# Designing a minibinder for a single-stranded DNA-binding protein

A tyrosine, its broad ring tipped with a hydroxyl, sits midway along a strand of our target, the single-stranded DNA-binding protein from Xylanimonas. We edit a 92-residue minibinder that lies against this strand.

Target sequence: MTIPTRQCIVGEIASKPRWKKTSRGEVRFFARIKVVARRERPDGSMSEPTESFHNLVAYGHPAERARARLRYGDVVIAAGFVRTYEYLSDGAERYGEEFVVSWWGHEAWTTTYSVDRTRPPTMLPFRRRALSRPAALASLRTAPVVAVTR

Starting binder: GIIFAYRLSDGRVLAIARKEDGKFVAILIPKELSENLSPSQWASLGEKMLENGVGDIQEIDEDEIEEIAEELADEAEEAAEVFLERIKELKQ

Predicted starting complex, target first:
Amino acid sequence: MTIPTRQCIVGEIASKPRWKKTSRGEVRFFARIKVVARRERPDGSMSEPTESFHNLVAYGHPAERARARLRYGDVVIAAGFVRTYEYLSDGAERYGEEFVVSWWGHEAWTTTYSVDRTRPPTMLPFRRRALSRPAALASLRTAPVVAVTR
Amino acid sequence: GIIFAYRLSDGRVLAIARKEDGKFVAILIPKELSENLSPSQWASLGEKMLENGVGDIQEIDEDEIEEIAEELADEAEEAAEVFLERIKELKQ
């Protein structure tokens, strides 16, 4: 058995966070995250830092906690996975990408906080979120109105 | 024609068309027909399905447009915003 690892993203919350309830009734959290990276050159030196901005999303319990505790400017470590999607609008092919968070915490090097050690933590198994079929789209087959009749 | 299309998490493609009378229609393209196609090809297929009256097709009203946008936002907030912006543009 190998060490079970997960992808993570480390960065600064770079937008005012937003949240809503999904059609399934769970909280969805959304924010932009700024990532700063440097590459090691072949000679061992480091490149100039580059910034990139990405979509950070969470669902359910991680999202409820993020809604309560994450603010613009916070530095976080988030474990999860990258989800990609594609769509068409106005004749143009478009592509999107988001990091879907299962676990997160404030980054300790850059964040001042205290830890409550008066009760043992509960560690939930890491899992990937499965998307469900939207309720409105699930009902299309049952509708009597068909554009063909026009 | 097709003003918006998005691949759902179950593999089907949702395509939205605007009719000549200004009403909107939702078309669900089966995964088996769309899985090896580009987004531009989804539009061509959706138009053929609409013209021939084949498959899952439904005229949608303002309430259903909002429901679709909410469900898109459950998966892709930027795509949902683009969808609603396109609807808004076409109503002007």

That tyrosine is target Y87. All structures and binding effects here are computed estimates that only experiments could confirm. Each round makes two replacements in the working design, the best binder so far, and is compared with it.

## 1. What does F4A/I57V do?

Prediction: The pair impairs binding. Binder F4, on the first strand, rests against target Y87, whereas alanine only grazes target L88, and the pose shifts. Loop position 57 has no steady contact either way, so the missing ring is the likelier cause.

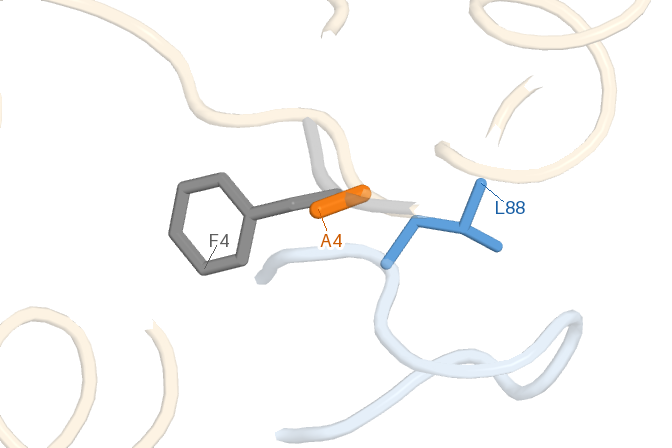
F4A near target L88, with the old binder overlaid on the new pose (old side chain gray, new orange, target residues blue). Here and below, any dashes link polar atoms that lie close in one sampled model; the text goes by what most predictions agree on, which may be fewer bonds.

## 2. How does F4Y/E78Y fare?

Prediction: Computed binding goes down sharply, and no reliable pose emerges. Position 4 gains only a hydroxyl, while binder E78, which brushed target R32, N55 and Y85, becomes a bulky ring. Either could crowd the interface.

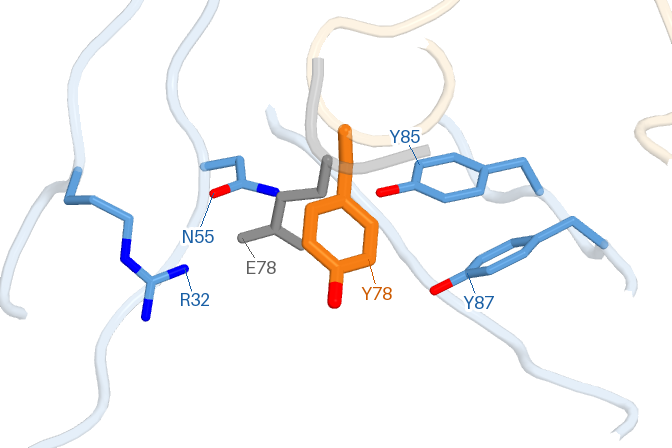
E78Y with target R32, N55, Y85 and Y87.

## 3. What follows from P39E/E71D?

Prediction: Affinity falls. Binder E39 brings negative charge close to target E86 and E93, probably causing repulsion. The shorter binder D71 keeps its hydrogen bonds to the backbone of target A135 and A136 but stops packing against them.

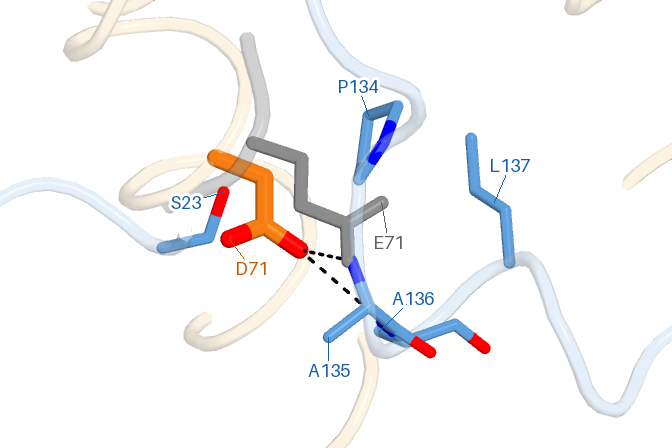
E71D with target S23 and P134 through L137.

## 4. And P39A/V54A?

Prediction: Binding is essentially unchanged. At the start of the binder's second helix, A39 preserves proline's contacts with target L88 and E93, suggesting that a small neutral residue suffices. Position 54 makes no lasting contact before or after.

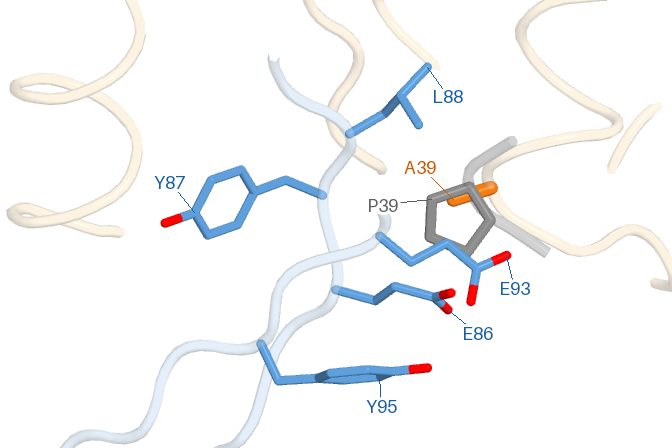
P39A with target E86, Y87, L88, E93 and Y95.

## 5. What about S9Y/E70Y?

Prediction: The variant binds more tightly and becomes the working design. In a binder loop, Y9 keeps serine's contact with target L131 and also reaches R83. On the third helix, binder Y70 adds packing against target K20 and a hydrogen bond to the backbone of K21. Aromatic rings can lie along lysine and arginine side chains, so both replacements may contribute.

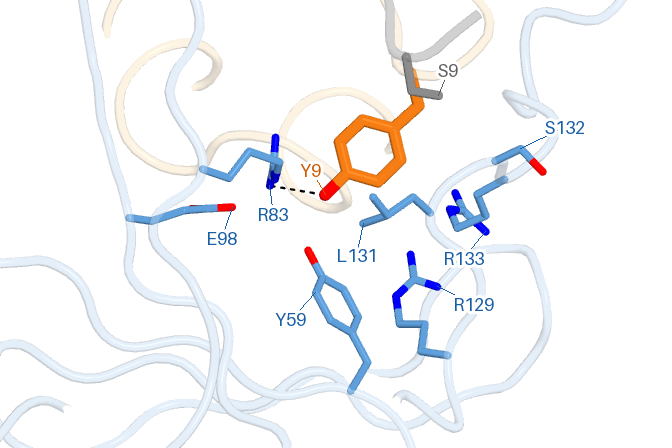
S9Y amid target Y59, R83, E98 and L131.

## 6. What does I3V/A73V change?

Prediction: Computed binding goes down. Binder positions 3 and 73 retain their backbone hydrogen bonds to target D90 and R28, respectively, and V73 adds contact with target K20. Binder E78 loses a hydrogen bond to target N55, but the contacts offer no clear explanation.

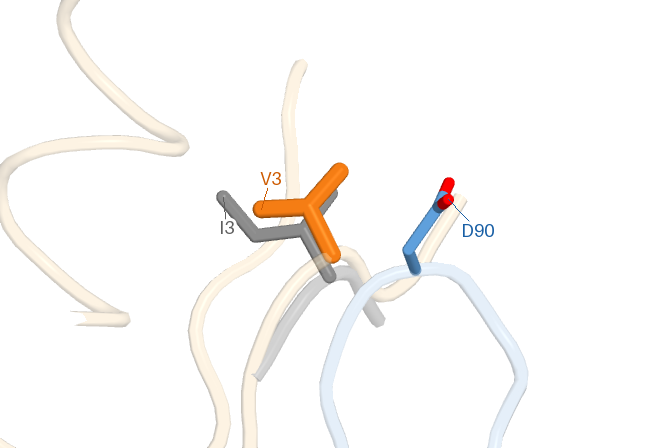
I3V beside target D90.

## 7. How does I57W/A76V fare?

Prediction: These replacements stabilize the complex and are carried forward. Binder I57 scarcely reached target R141, whereas W57 forms a backbone hydrogen bond with it and packs against target A143. Binder V76 meets target Y85 as alanine did, with more nonpolar surface to offer. Either loop replacement could account for the gain.

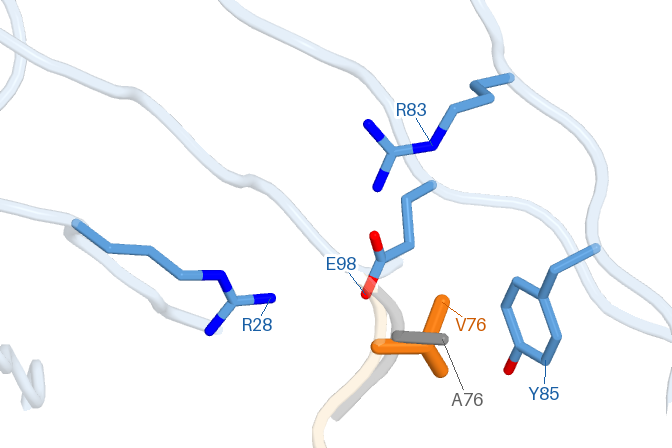
A76V with target R28, R83, Y85 and E98.

## 8. What follows from Y9L/Y70L?

Prediction: Affinity falls. Binder L9 still contacts target R83 and adds L131. Binder L70, however, gives up the hydrogen bonds and most of the packing around target K20 through S23, making it the stronger suspect.

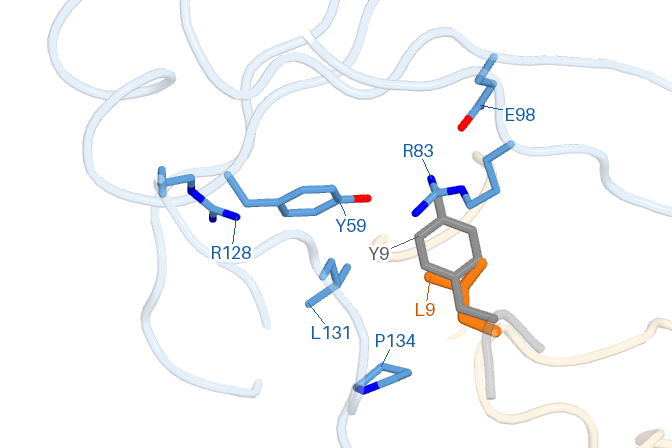
Y9L amid target Y59, R83, E98 and L131.

## 9. And Y9F/Q58N?

Prediction: Binding improves, and the working design takes both replacements. Binder F9 stays against target R83, so the hydroxyl seems dispensable. Binder N58 preserves glutamine's packing on target L140 and hydrogen bond to the R141 backbone, and now packs against R141 too. Binder L28 gains a backbone hydrogen bond to that arginine, suggesting that the shorter amide lets the target loop settle closer.

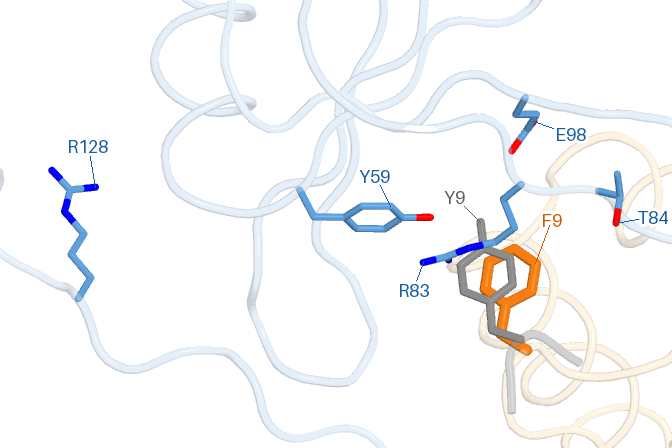
Y9F with target Y59, R83, T84, E98 and R128.

## 10. What does A26D/E78K do?

Prediction: The complex is strongly destabilized, and the pose moves. On the binder's third strand, A26 touched target L140; aspartate, a poor partner for leucine, loses that contact. Binder K78 reverses a charge and forfeits glutamate's hydrogen bonds to target Y85 and Y87. Both losses could matter.

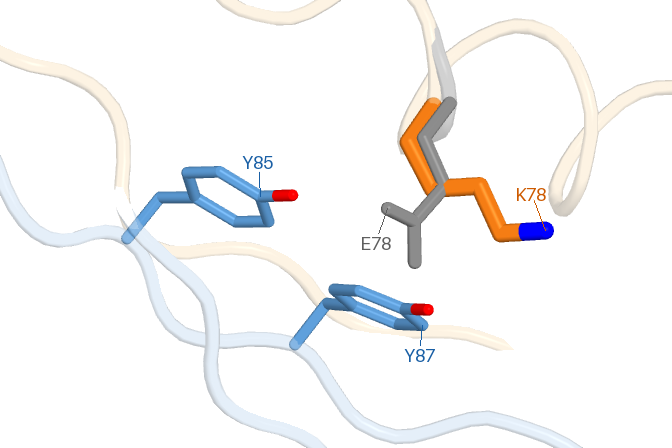
E78K beside target Y85 and Y87.

## 11. What about Y6D/P30A?

Prediction: Affinity falls steeply, leaving no dependable pose. Binder Y6 lay against target Y87, and binder P30 against target T142, A143 and V145. Trading a ring for a charge while trimming the proline may weaken two separate patches at once.

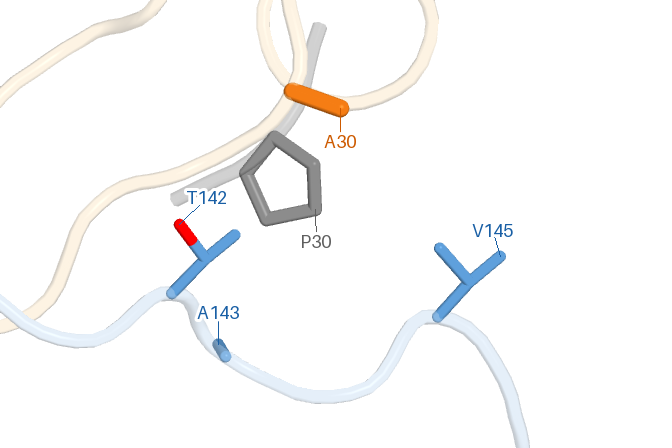
P30A overlaid on the earlier pose, with target T142, A143 and V145.

## 12. How does F4N/E67R fare?

Prediction: The variant binds far more weakly, and its placement is uncertain. Small, polar asparagine is unlikely to match phenylalanine's packing on target Y87. Binder E67 only skimmed target P134 and A136, though its charge reversal may also count.

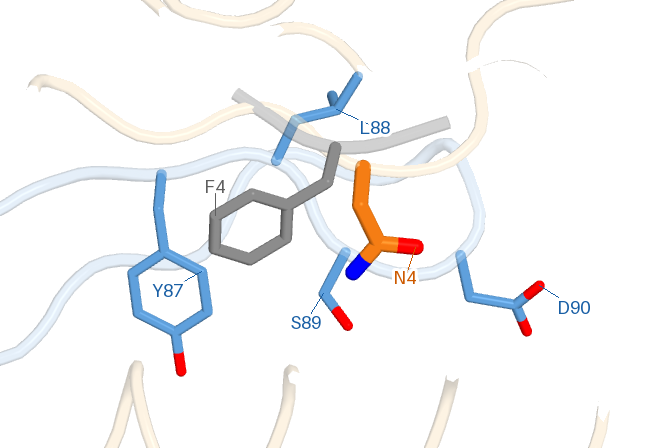
F4N with target Y87 through D90.

## 13. What follows from F4I/A43L?

Prediction: Binding is severely impaired, with no trustworthy pose. Isoleucine is nonpolar but lacks the flat face that binder F4 offers target Y87. Binder A43 lay just within reach of target L88, where leucine might not fit.

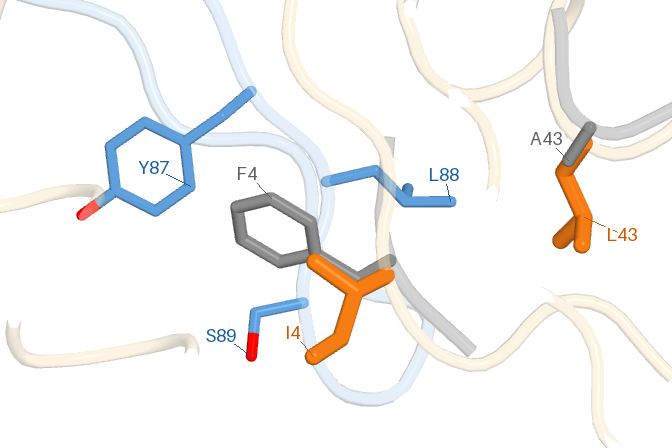
F4I/A43L with target Y87, L88 and S89.

## 14. What does V76M/V82S change?

Prediction: Computed binding drops a long way. Binder M76 still meets target Y85. On the fourth helix, binder S82 exchanges valine's packing on target Y87 for a hydrogen bond to S89, and binder W42 also leaves Y87. Lost nonpolar cover for the ring is a plausible cause.

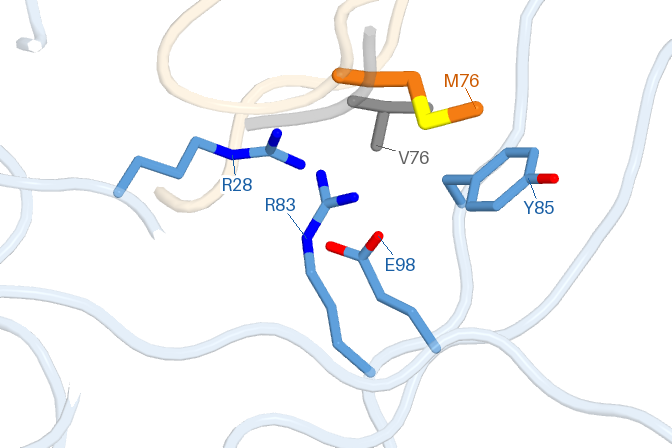
V76M with target R28, R83, Y85 and E98.

## 15. And L8I/Y70R?

Prediction: The pair destabilizes the complex. Binder I8 retains little of leucine's contact with target L137. Binder R70 loses tyrosine's contacts with target K20, K21 and R133, and binder D74 loses its salt bridge to K20. As in round 8, removing the ring may loosen this patch.

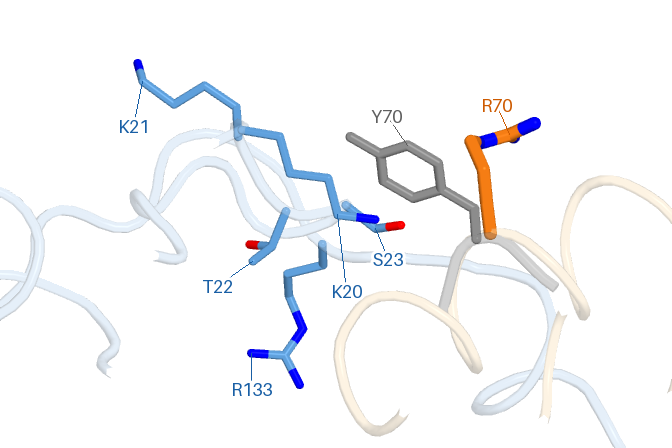
Y70R with target K20 through S23 and R133.

## 16. What does F9S/N58S do?

Prediction: Affinity falls sharply as the binder shifts. Binder S9 touches target L131 instead of R83, and binder S58 lets go of target L140 and R141. Binder L28 also loses its backbone hydrogen bonds to target R141 and A143. Serine seems too short at one or both positions.

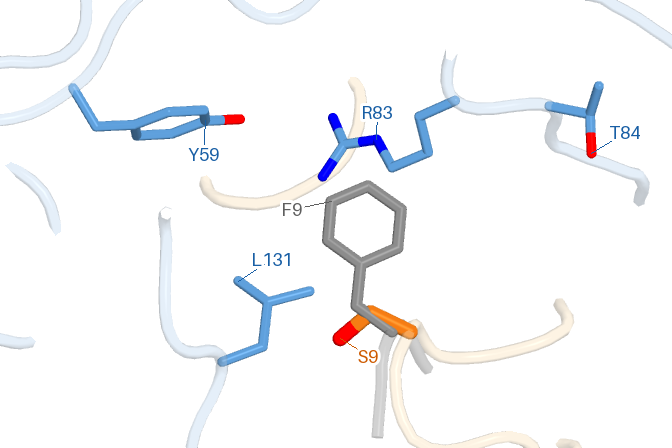
F9S with target Y59, R83, T84 and L131.

## 17. What about L14Q/R86L?

Prediction: The variant binds much more weakly, in an altered pose. On the binder's second strand, polar Q14 loses leucine's contact with target L137. Binder L86 still touches target D90 but cannot form arginine's salt bridge. Either loss could be responsible.

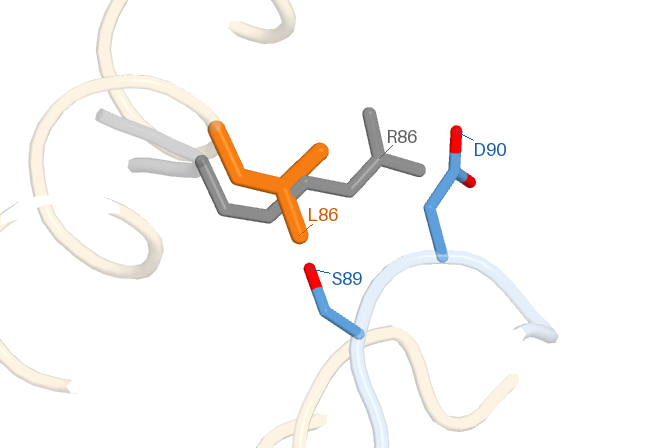
R86L beside target S89 and D90.

## 18. How does I27V/L45F fare?

Prediction: Binding stays about level, so the working design stands. Binder V27 makes lighter contact with target A143, while binder F45 meets target V148 as leucine did. Binder N58 loses its hydrogen bond to target R141, with little apparent cost.

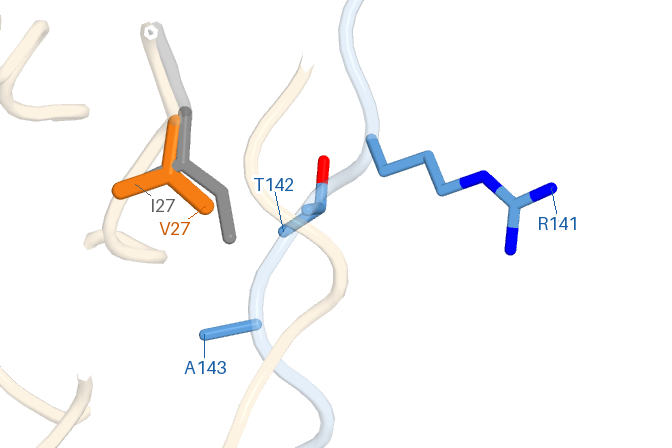
I27V with target R141, T142 and A143.

## What this target wants

The best design comes from round 9 and carries S9F/I57W/Q58N/E70Y/A76V. It is predicted to bind far more tightly than the starting binder.

Final binder: GIIFAYRLFDGRVLAIARKEDGKFVAILIPKELSENLSPSQWASLGEKMLENGVGDWNEIDEDEIEEIAYELADEVEEAAEVFLERIKELKQ

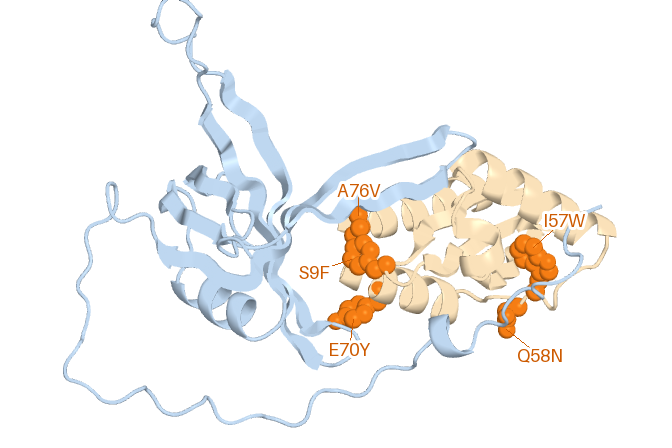
The final complex, with the target pale blue, the binder pale orange and changed side chains as orange spheres.

Because replacements came in pairs, preferences at single positions are inferences. The predictions favor surrounding target Y87 with aromatic binder F4 and Y6, nonpolar V82 and hydrogen-bonding E78. Alongside, the binder's first strand pairs with the target backbone, and binder R86 supplies a positive charge for target D90.

At the target's basic residues, they favor rings: binder F9 against target R83, and binder Y70 against target K20, supported by acidic binder D74. Target L137 and L140 appear to suit nonpolar binder L8, L14 and A26, while binder P30, W57 and N58 fit along the target's 140–145 loop. Compact, nonpolar binder V76 meets target Y85.

Similar neutral residues seem tolerated at binder positions 27, 39, 45 and 54. The predictions argue against replacing binder F4 or Y70, placing an acid at binder position 39 near target E86 and E93, or making the nonpolar contacts polar.